A binder for this site on the endoribonuclease YbeY, from a Synergistaceae bacterium, faces a mixed surface. Aromatic and aliphatic side chains lie among charges of both signs and exposed backbone, so covering the greasy parts risks burying polar groups without a partner.

Target sequence: MKLAVQIDDEEGLLEEFGIKVPDYDALEEVWREYLEETDPDLAASEMASVSLKFCSTQTMKDLNRRYRFLDETTDVLSFPMWERGGEFTPPRDWSEIPLGDIVICPEVVKLSSDGENRDASVDFLRVLMHGFLHLLAWDHDTEEKETAMFSEQENLLERYLQKV

Starting design, a 91-residue minibinder: MTKEELKEIFDDKDMEFFEKRFEIQRIMNEYLTKPIKDVTEEGIDVLKLLAEKAKELIKEVGNENDKKRLEKFLELIEEFIKKYEEIKEEN

Predicted complex (target, then binder):
């Protein structure tokens, strides 16, 4: 299968906040490999796709209010296409499978990273991996699920860092 | 959801173009993740209206990625409706 990442950063927000642009070919490869390992039936499809949108803090606040009912900004929101009752339920007989959207606010990531003396470019990648797992119906509404999701997120980040 | 609720979403002047695309995705998820036999005729009517709204949004000038996603969503909605109607005719 192929995995395509469709990027929308028309406002140039990564450059504005000094975040290194990811190697999207490496990202696609890591996510494709993960899907082939964890969901072989889905990997029989010709293509999967993920939409990445980078947005302003105000846009993220508006989205978080509208879709999460929280009047605050956040670093990432994910909009899974195939989530039902905590399960990942994509169609298995389609040639092309859109997985959903990941919306990230680079400013929030940058401010959080700087406040903790962390590398914002690495944190941005970590947030990408987190958003990807949400498209696959991972969640963190219990402490056990949070630990498992964090572990898987860090595994994906390590795999990406080994390719670049 | 109802047809009236769907119309209210797409008549919202304060909603940005990309938010209307997200609403199409969210509404699709509500119906397309169900077993097709569990979808009601009212649900199919909502999907038919959603397809019409997707066609209207595709005509608006937007970025190429949003256009491609809307065209894919439209294809998925129409394929689901067609499959539903084929199953209904067989029974």
């Amino acid at each position: 299968m192929k995995l395509a990442v469709q990027i929308d950063d028309e406002e140039g927000l990564l450059e504005e906040f000094g975040i290194k642009v990811p190697d999207y070919d490496a990202l696609e490869e890591v996510w494709r490999e993960y899907l082939e390992e964890t969901d072989p039936d889905l990997a029989a499809s010709e293509m999967a796709s993920v939409s990445l949108k980078f947005c302003s803090t105000q846009t993220m606040k508006d989205l978080n209010r509208r879709y999460r009912f929280l009047d605050e900004t956040t670093d990432v929101l994910s909009f899974p296409m195939w989530e039902r009752g905590g399960e990942f339920t994509p169609p298995r007989d389609w040639s092309e499978i859109p997985l959903g959207d990941i919306v990230i606010c680079p400013e929030v990531v940058k401010l959080s990273s700087d406040g903790e003396n962390r590398d914002a470019s690495v944190d941005f990648l970590r947030v990408l991996m987190h958003g990807f797992l949400h498209l696959l119906a991972w969640d963190h509404d219990t402490e056990e699920k949070e630990t498992a999701m964090f572990s898987e997120q860090e595994n994906l980040l390590e795999r990406y860092l080994q390719k670049v | 959801m109802t047809k009236e609720e769907l119309k209210e979403i797409f008549d919202d002047k304060d909603m940005e173009f990309f938010e209307k695309r997200f609403e199409i995705q969210r509404i699709m998820n509500e119906y397309l993740t169900k077993p097709i036999k569990d979808v009601t005729e009212e649900g199919i009517d909502v999907l038919k209206l959603l397809a019409e709204k997707a066609k209207e949004l595709i005509k608006e000038v937007g970025n190429e990625n949003d256009k491609k996603r809307l065209e894919k969503f439209l294809e998925l909605i129409e394929e689901f409706i067609k499959k539903y109607e084929e199953i209904k005719e067989e029974n």

Every structure and binding outcome described here is a computational prediction, with nothing measured. Each round mutates the working design, the best so far, and is compared with it. The binder initially meets the target mainly through its helices 2 and 4.

## Round 1: Arg69 and Lys72

Mutating arginine 69 to isoleucine and lysine 72 to glycine makes the binder less likely to bind, by the model. In helix 4, Arg69 forms a salt bridge with target Asp101 and a hydrogen bond with target Gln6, while Lys72 pairs with target Glu96. Both charges disappear, and glycine tends to destabilize helices. The variant cannot be placed reliably and is dropped.

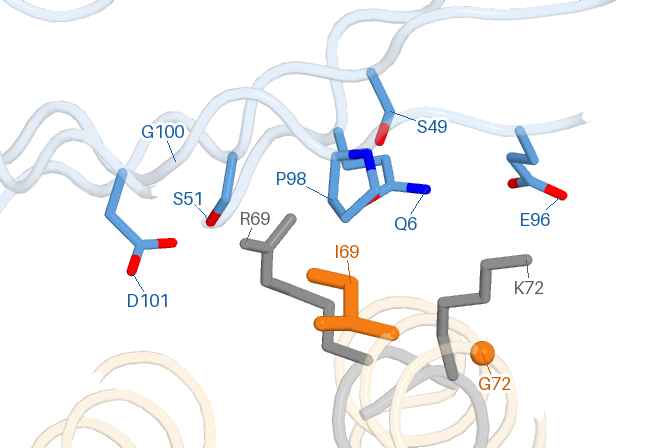
Arginine 69 to isoleucine and lysine 72 to glycine near target Gln6, Glu96 and Asp101, with old side chains gray, new ones orange and target residues blue. The close-ups each come from a single predicted structure, whose polar contacts are dashed; the discussion ignores those that don't recur across predictions.

## Round 2: Arg69 and Glu75

With arginine 69 to glutamine and glutamate 75 to phenylalanine, both in helix 4, predicted binding is about unchanged. Gln69 gives up arginine's bonds but hydrogen-bonds to target Ser51, and position 75 has no lasting contact either way. The Asp101 salt bridge from position 69 seems dispensable. The working design stays.

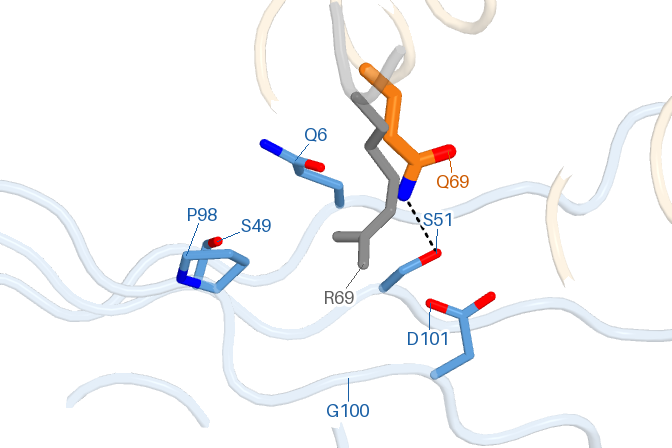
Arginine 69 to glutamine, with target Gln6, Ser51 and Asp101.

## Round 3: Gln25 and Asn65

Glutamine 25 to lysine with asparagine 65 to lysine comes out behind in the prediction. The original amides, in helices 2 and 4, hydrogen-bond to the backbone of target Phe79 and Ile7 respectively. Long, charged lysines may suit those spots poorly, but the model finds no dependable arrangement, and either could be responsible.

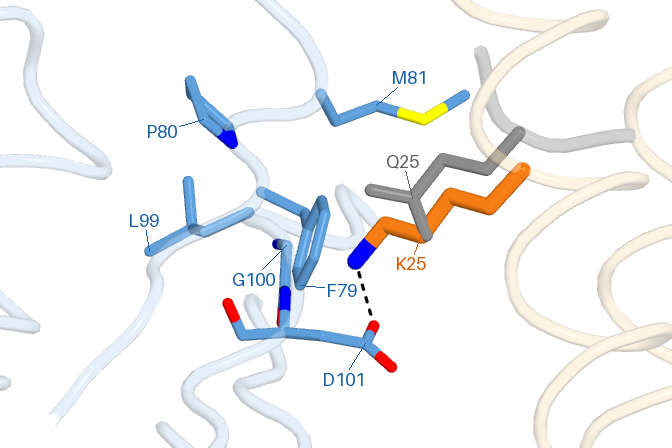
Glutamine 25 to lysine, with target Phe79, Pro80 and Met81.

## Round 4: Asn63 and Lys72

The variant carrying asparagine 63 to arginine and lysine 72 to histidine is predicted to bind more weakly. The binder's loop residue Asn63 hydrogen-bonds to target Asp8, which arginine could in principle also do. Histidine, shorter than lysine and mostly neutral, is a poor salt-bridge partner for target Glu96. With the variant's placement uncertain, the cause stays open.

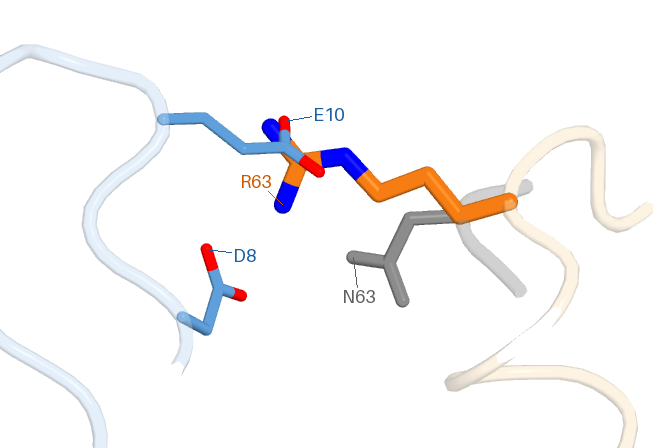
Asparagine 63 to arginine near target Asp8 and Glu10, with the variant laid onto the earlier design's pose.

## Round 5: Glu19 and Leu76

Glutamate 19 to lysine plus leucine 76 to arginine leaves a design less likely to bind, by the model, and without a trustworthy position on the target. In helix 2, Glu19 pairs with target Arg66, which would repel lysine. In helix 4, Leu76 rests against target Trp94 and Pro98, a nonpolar patch where a charge may be costly. Both explanations are plausible.

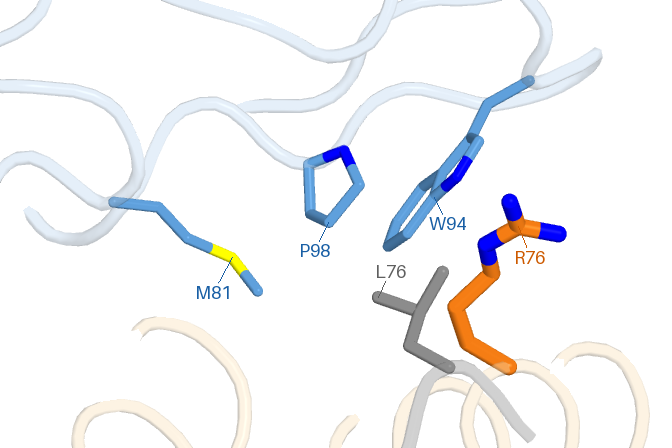
Leucine 76 to arginine, with target Met81, Trp94 and Pro98.

## Round 6: Pro35 and Glu79

Proline 35 to asparagine and glutamate 79 to aspartate come out level in the prediction. Asn35, in a loop, only grazes target Arg84, and the binder's position 79, in helix 4, remains unengaged. Such peripheral mutations have little to gain or lose, and neither is kept.

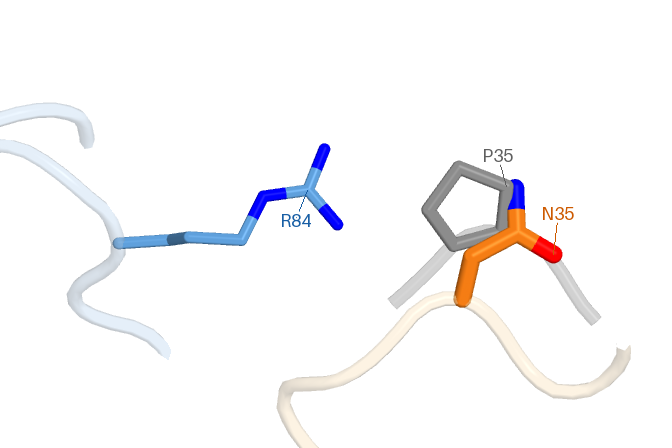
Proline 35 to asparagine, with target Arg84.

## Round 7: Arg69

Arginine 69 to serine, on its own, leaves predicted binding about the same. Serine keeps none of the contacts with target Gln6, Ser51 and Asp101, and binder Asn63 also loses its hydrogen bond. A well-connected residue can evidently be replaceable, perhaps because exposed polar bonds barely repay the water they displace. Arg69 stays.

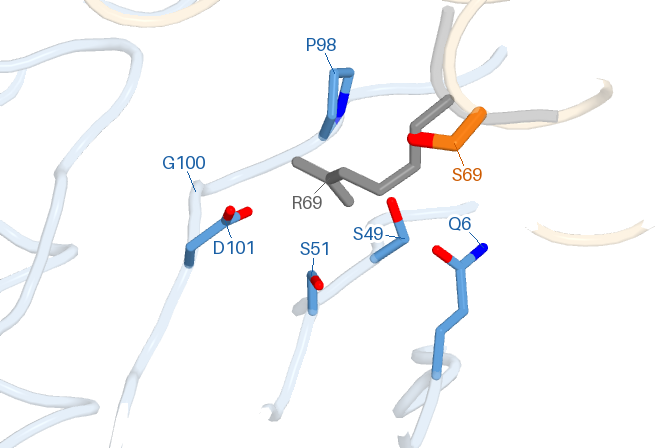
Arginine 69 to serine, with target Gln6, Ser51 and Asp101.

## Round 8: Arg21 and Asn29

Arginine 21 to lysine and asparagine 29 to serine, both in helix 2, give a design about as likely to bind, by the model. Lys21 preserves the salt bridge with target Asp101, and Ser29 the hydrogen bond to the backbone of target Met81. Similar chemistry does the same job, so the working design stands.

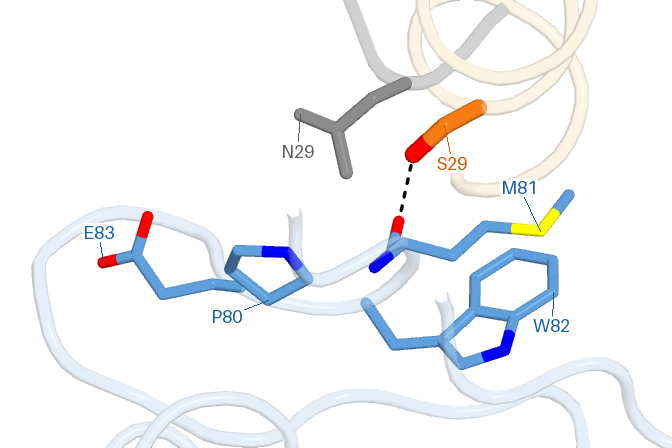
Asparagine 29 to serine, with target Pro80, Met81 and Trp82.

## Round 9: Phe22 and Lys72

Combining phenylalanine 22 to tyrosine with lysine 72 to histidine puts the variant behind in the prediction. Phe22, in helix 2, nestles among target Leu63, Phe79, Val103 and Asp101, mostly nonpolar surroundings where a hydroxyl might not fit. However, no reliable complex emerges, and His72 also featured in round 4, so tyrosine cannot be singled out.

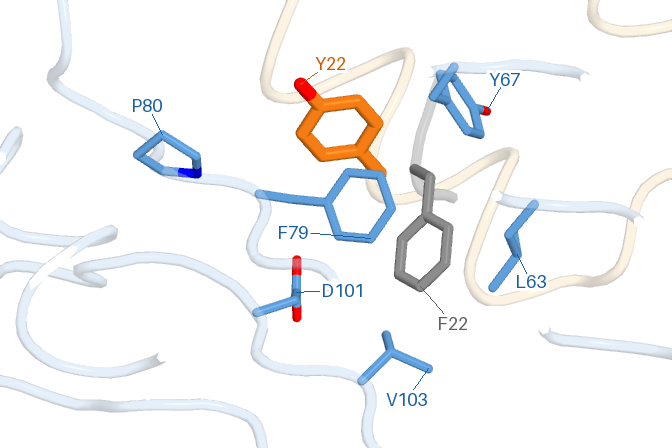
Phenylalanine 22 to tyrosine, with target Leu63, Phe79, Asp101 and Val103.

## Round 10: Glu19 and Thr33

Glutamate 19 to lysine with threonine 33 to tyrosine is predicted to bind more weakly. Thr33, at the end of helix 2, lies against target Trp82, where a large ring could be crowded. The model cannot settle this variant's position. A second setback with Lys19 suggests repulsion by target Arg66, without isolating it.

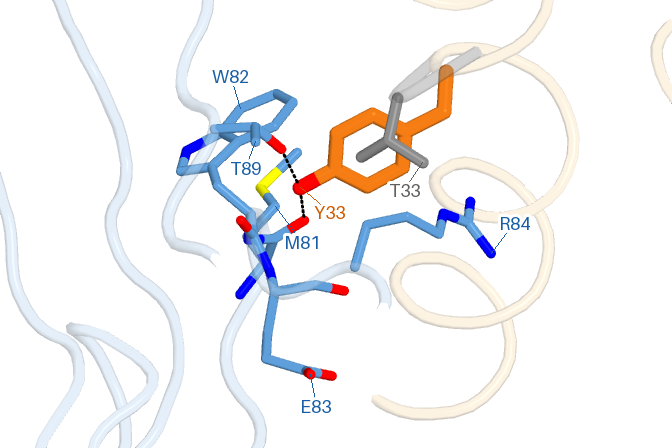
Threonine 33 to tyrosine, with target Trp82 and Arg84.

## Round 11: Phe18 and Met28

For phenylalanine 18 to glutamine and methionine 28 to isoleucine, both in helix 2, the prediction is a draw. Phe18 covers target Lys53, Thr59 and Leu63, whereas Gln18 merely brushes Lys53. Ile28 keeps target Met81 and adds Trp82, and binder Glu23 takes over Glu19's salt bridge with target Arg66. Gains may offset losses, and neither mutation is adopted.

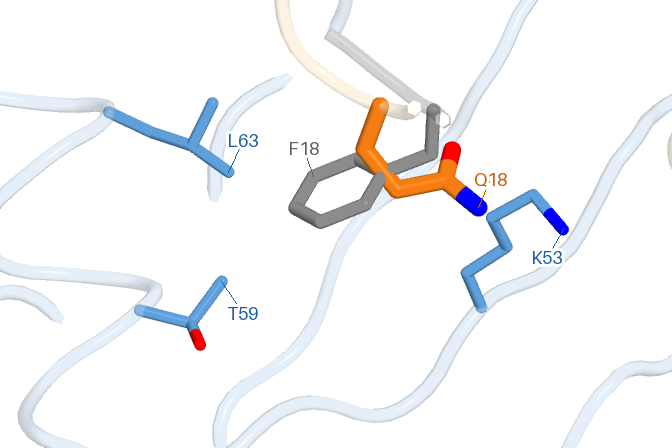
Phenylalanine 18 to glutamine, with target Lys53, Thr59 and Leu63.

## Round 12: Lys72

Predicted binding holds steady with lysine 72 to phenylalanine. The ring only skims target Glu96 and Pro98 and cannot form the salt bridge, while binder Asp12 gains one with target Arg66. Losing the Lys72 charge is thus unlikely to explain rounds 1, 4 and 9 by itself. Lysine remains.

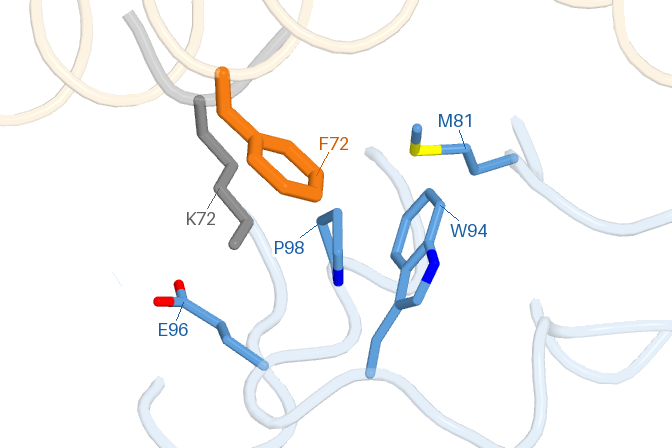
Lysine 72 to phenylalanine, with target Trp94, Glu96 and Pro98.

## Round 13: Asp12

Aspartate 12 to serine comes out neither ahead nor behind in the prediction. This loop aspartate has only a glancing contact with target Arg66, and serine has no persistent one, so little is at stake. The starting sequence is still the working design.

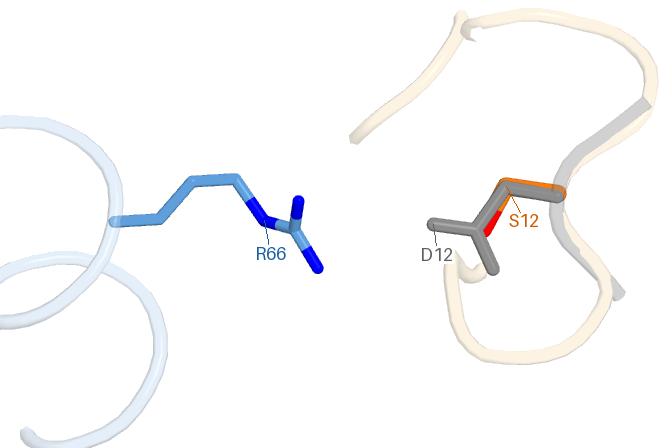
Aspartate 12 to serine, with target Arg66.

## Round 14: Leu32 and Thr33

With leucine 32 to arginine and threonine 33 to asparagine, the binder is predicted to bind more tightly. At the end of helix 2, both original residues lean on target Trp82, and Leu32 also on Trp94. Arg32 makes only faint contact, but Asn33 lies along target Arg84 and hydrogen-bonds to it through the binder's backbone.

The whole binder shifts: its Glu16 pairs with target Lys53, and its Phe18 reaches target Phe79 and Val103. The benefit may come from this reseating as much as from either side chain. Both mutations enter the working design.

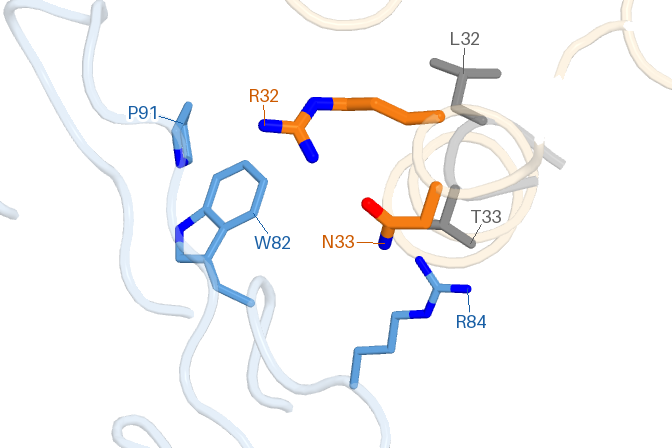
Leucine 32 to arginine and threonine 33 to asparagine near target Trp82, Arg84 and Pro91, with the old binder laid onto the new pose.

## Round 15: Phe22 and Asn65

Phenylalanine 22 to leucine with asparagine 65 to tyrosine is predicted to bind about as tightly as the new working design. Leu22 keeps target Phe79 and trades Tyr67 for Asp101, while Tyr65 stays against target Gln6 and hydrogen-bonds to Ser49. Binder Glu23 and Gln25 regain hydrogen bonds, but Glu19 loses its salt bridge. The pair is set aside.

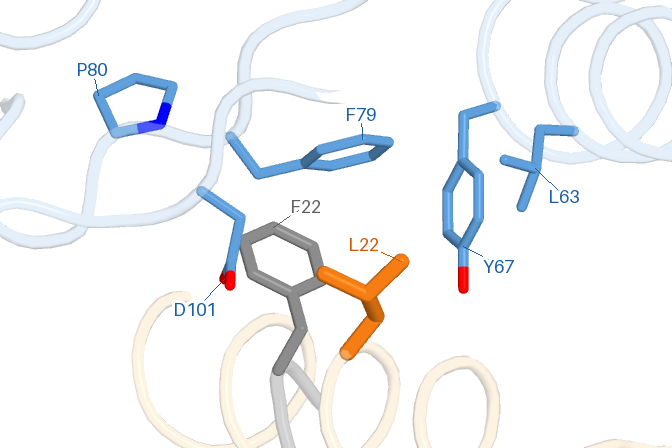
Phenylalanine 22 to leucine, with target Tyr67, Phe79 and Asp101.

## Round 16: Phe22 and Glu75

Phenylalanine 22 to leucine, this time with glutamate 75 to tyrosine, comes out ahead in the prediction. Leu22 behaves as before, and binder Glu23 and Arg26 engage target Tyr67. Where Glu75 had no stable partner, Tyr75 lies against target Trp94, plausibly shielding its ring from water.

Comparison with round 15 points toward Tyr75, although it is never tried alone. Phenylalanine here found no partner in round 2, so the contact may depend on the shifted binder. Both mutations carry forward.

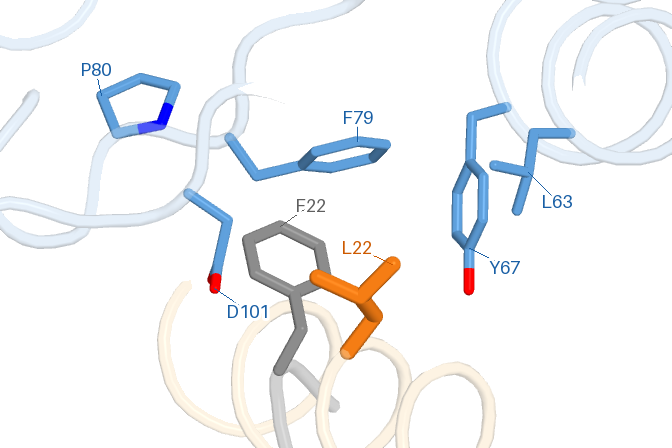
Phenylalanine 22 to leucine, with target Leu63, Tyr67 and Phe79.

## Round 17: Phe18

Phenylalanine 18 to tyrosine makes the design less likely to bind, by the model. The ring keeps target Lys53 but leaves Thr59 and Leu63 for Val103, and binder Asn33 and Arg69 lose hydrogen bonds to the target's backbone. Polar glutamine was tolerated in round 11, albeit in an earlier design, so the trouble may be extra bulk more than polarity. Phe18 stays.

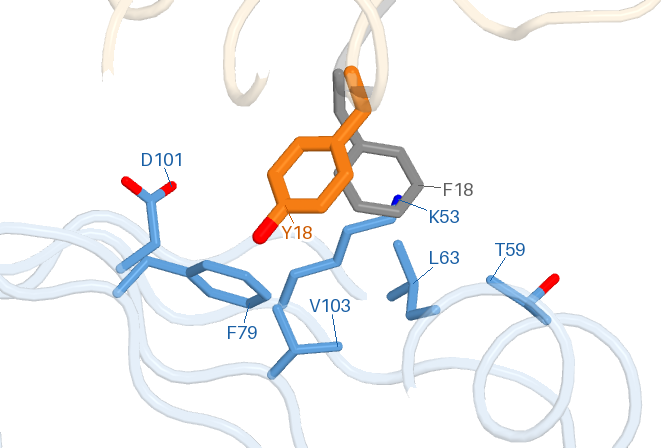
Phenylalanine 18 to tyrosine, with target Lys53, Thr59, Leu63 and Val103.

## Round 18: Gln25

After glutamine 25 to asparagine, the binder is predicted to bind far more tightly. Gln25 hydrogen-bonds to the backbone of target Phe79 and touches Met81. Asn25, one carbon shorter, bonds to the backbone of both Phe79 and Pro80. The shorter amide probably lets helix 2 seat more snugly: binder Leu22 now reaches target Leu63, Glu16 pairs with target Lys53 again, and Arg69 bonds to target Ser51. The mutation is kept.

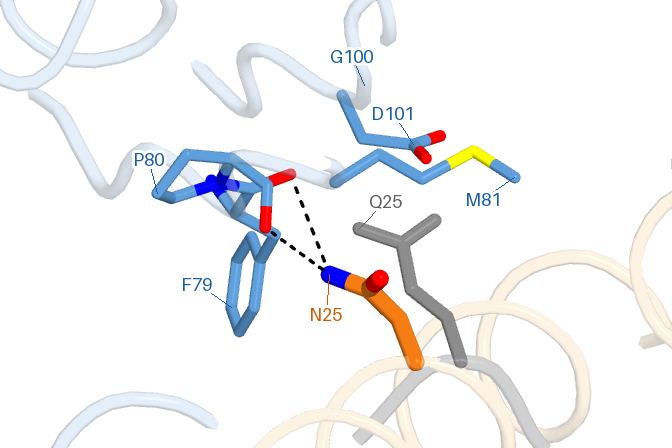
Glutamine 25 to asparagine, with target Phe79, Pro80 and Met81.

## What the target wants

The best design is that of round 18, carrying Leu22, Asn25, Arg32, Asn33 and Tyr75. It has a confidently modelled interface and comes out far ahead of the start in the prediction.

Final sequence: MTKEELKEIFDDKDMEFFEKRLEINRIMNEYRNKPIKDVTEEGIDVLKLLAEKAKELIKEVGNENDKKRLEKFLYLIEEFIKKYEEIKEEN

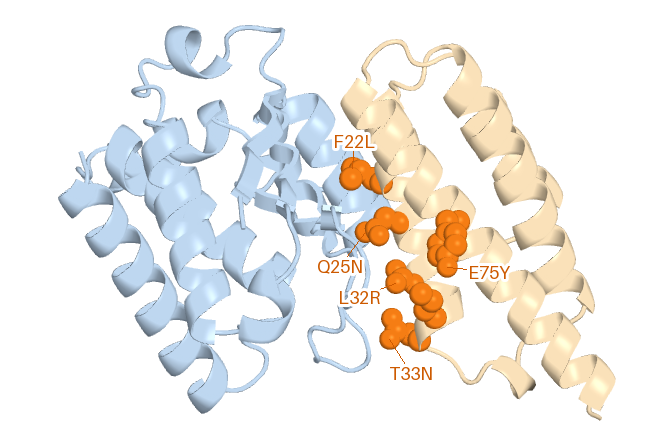
The final complex, with the target pale blue, the binder pale orange and side chains that differ from the start as orange spheres.

Above all, the predictions favor a short amide at binder position 25, matched to the backbone of target Phe79 and Pro80. Polar residues at 29, 32 and 33 continue the hydrogen bonding along that stretch to target Gly85.

They also favor nonpolar cover on either side: binder Phe18 against target Lys53, Leu22 against target Leu63 and Phe79, and Phe73, Tyr75 and Leu76 over target Met81, Trp82 and Trp94. Complementary charges complete the interface, with binder Glu16 facing target Lys53, Arg21 and Arg69 facing target Asp101, and Lys68 facing target Glu96. Binder positions 69 and 72 tolerate losing their charges individually, at least in the starting design.

The clearest thing to avoid, by the model, is tyrosine at binder position 18. Lysine at 19 or 25, tyrosine at 22, histidine at 72 and arginine at 76 also merit caution, though each falls behind only in company with another mutation.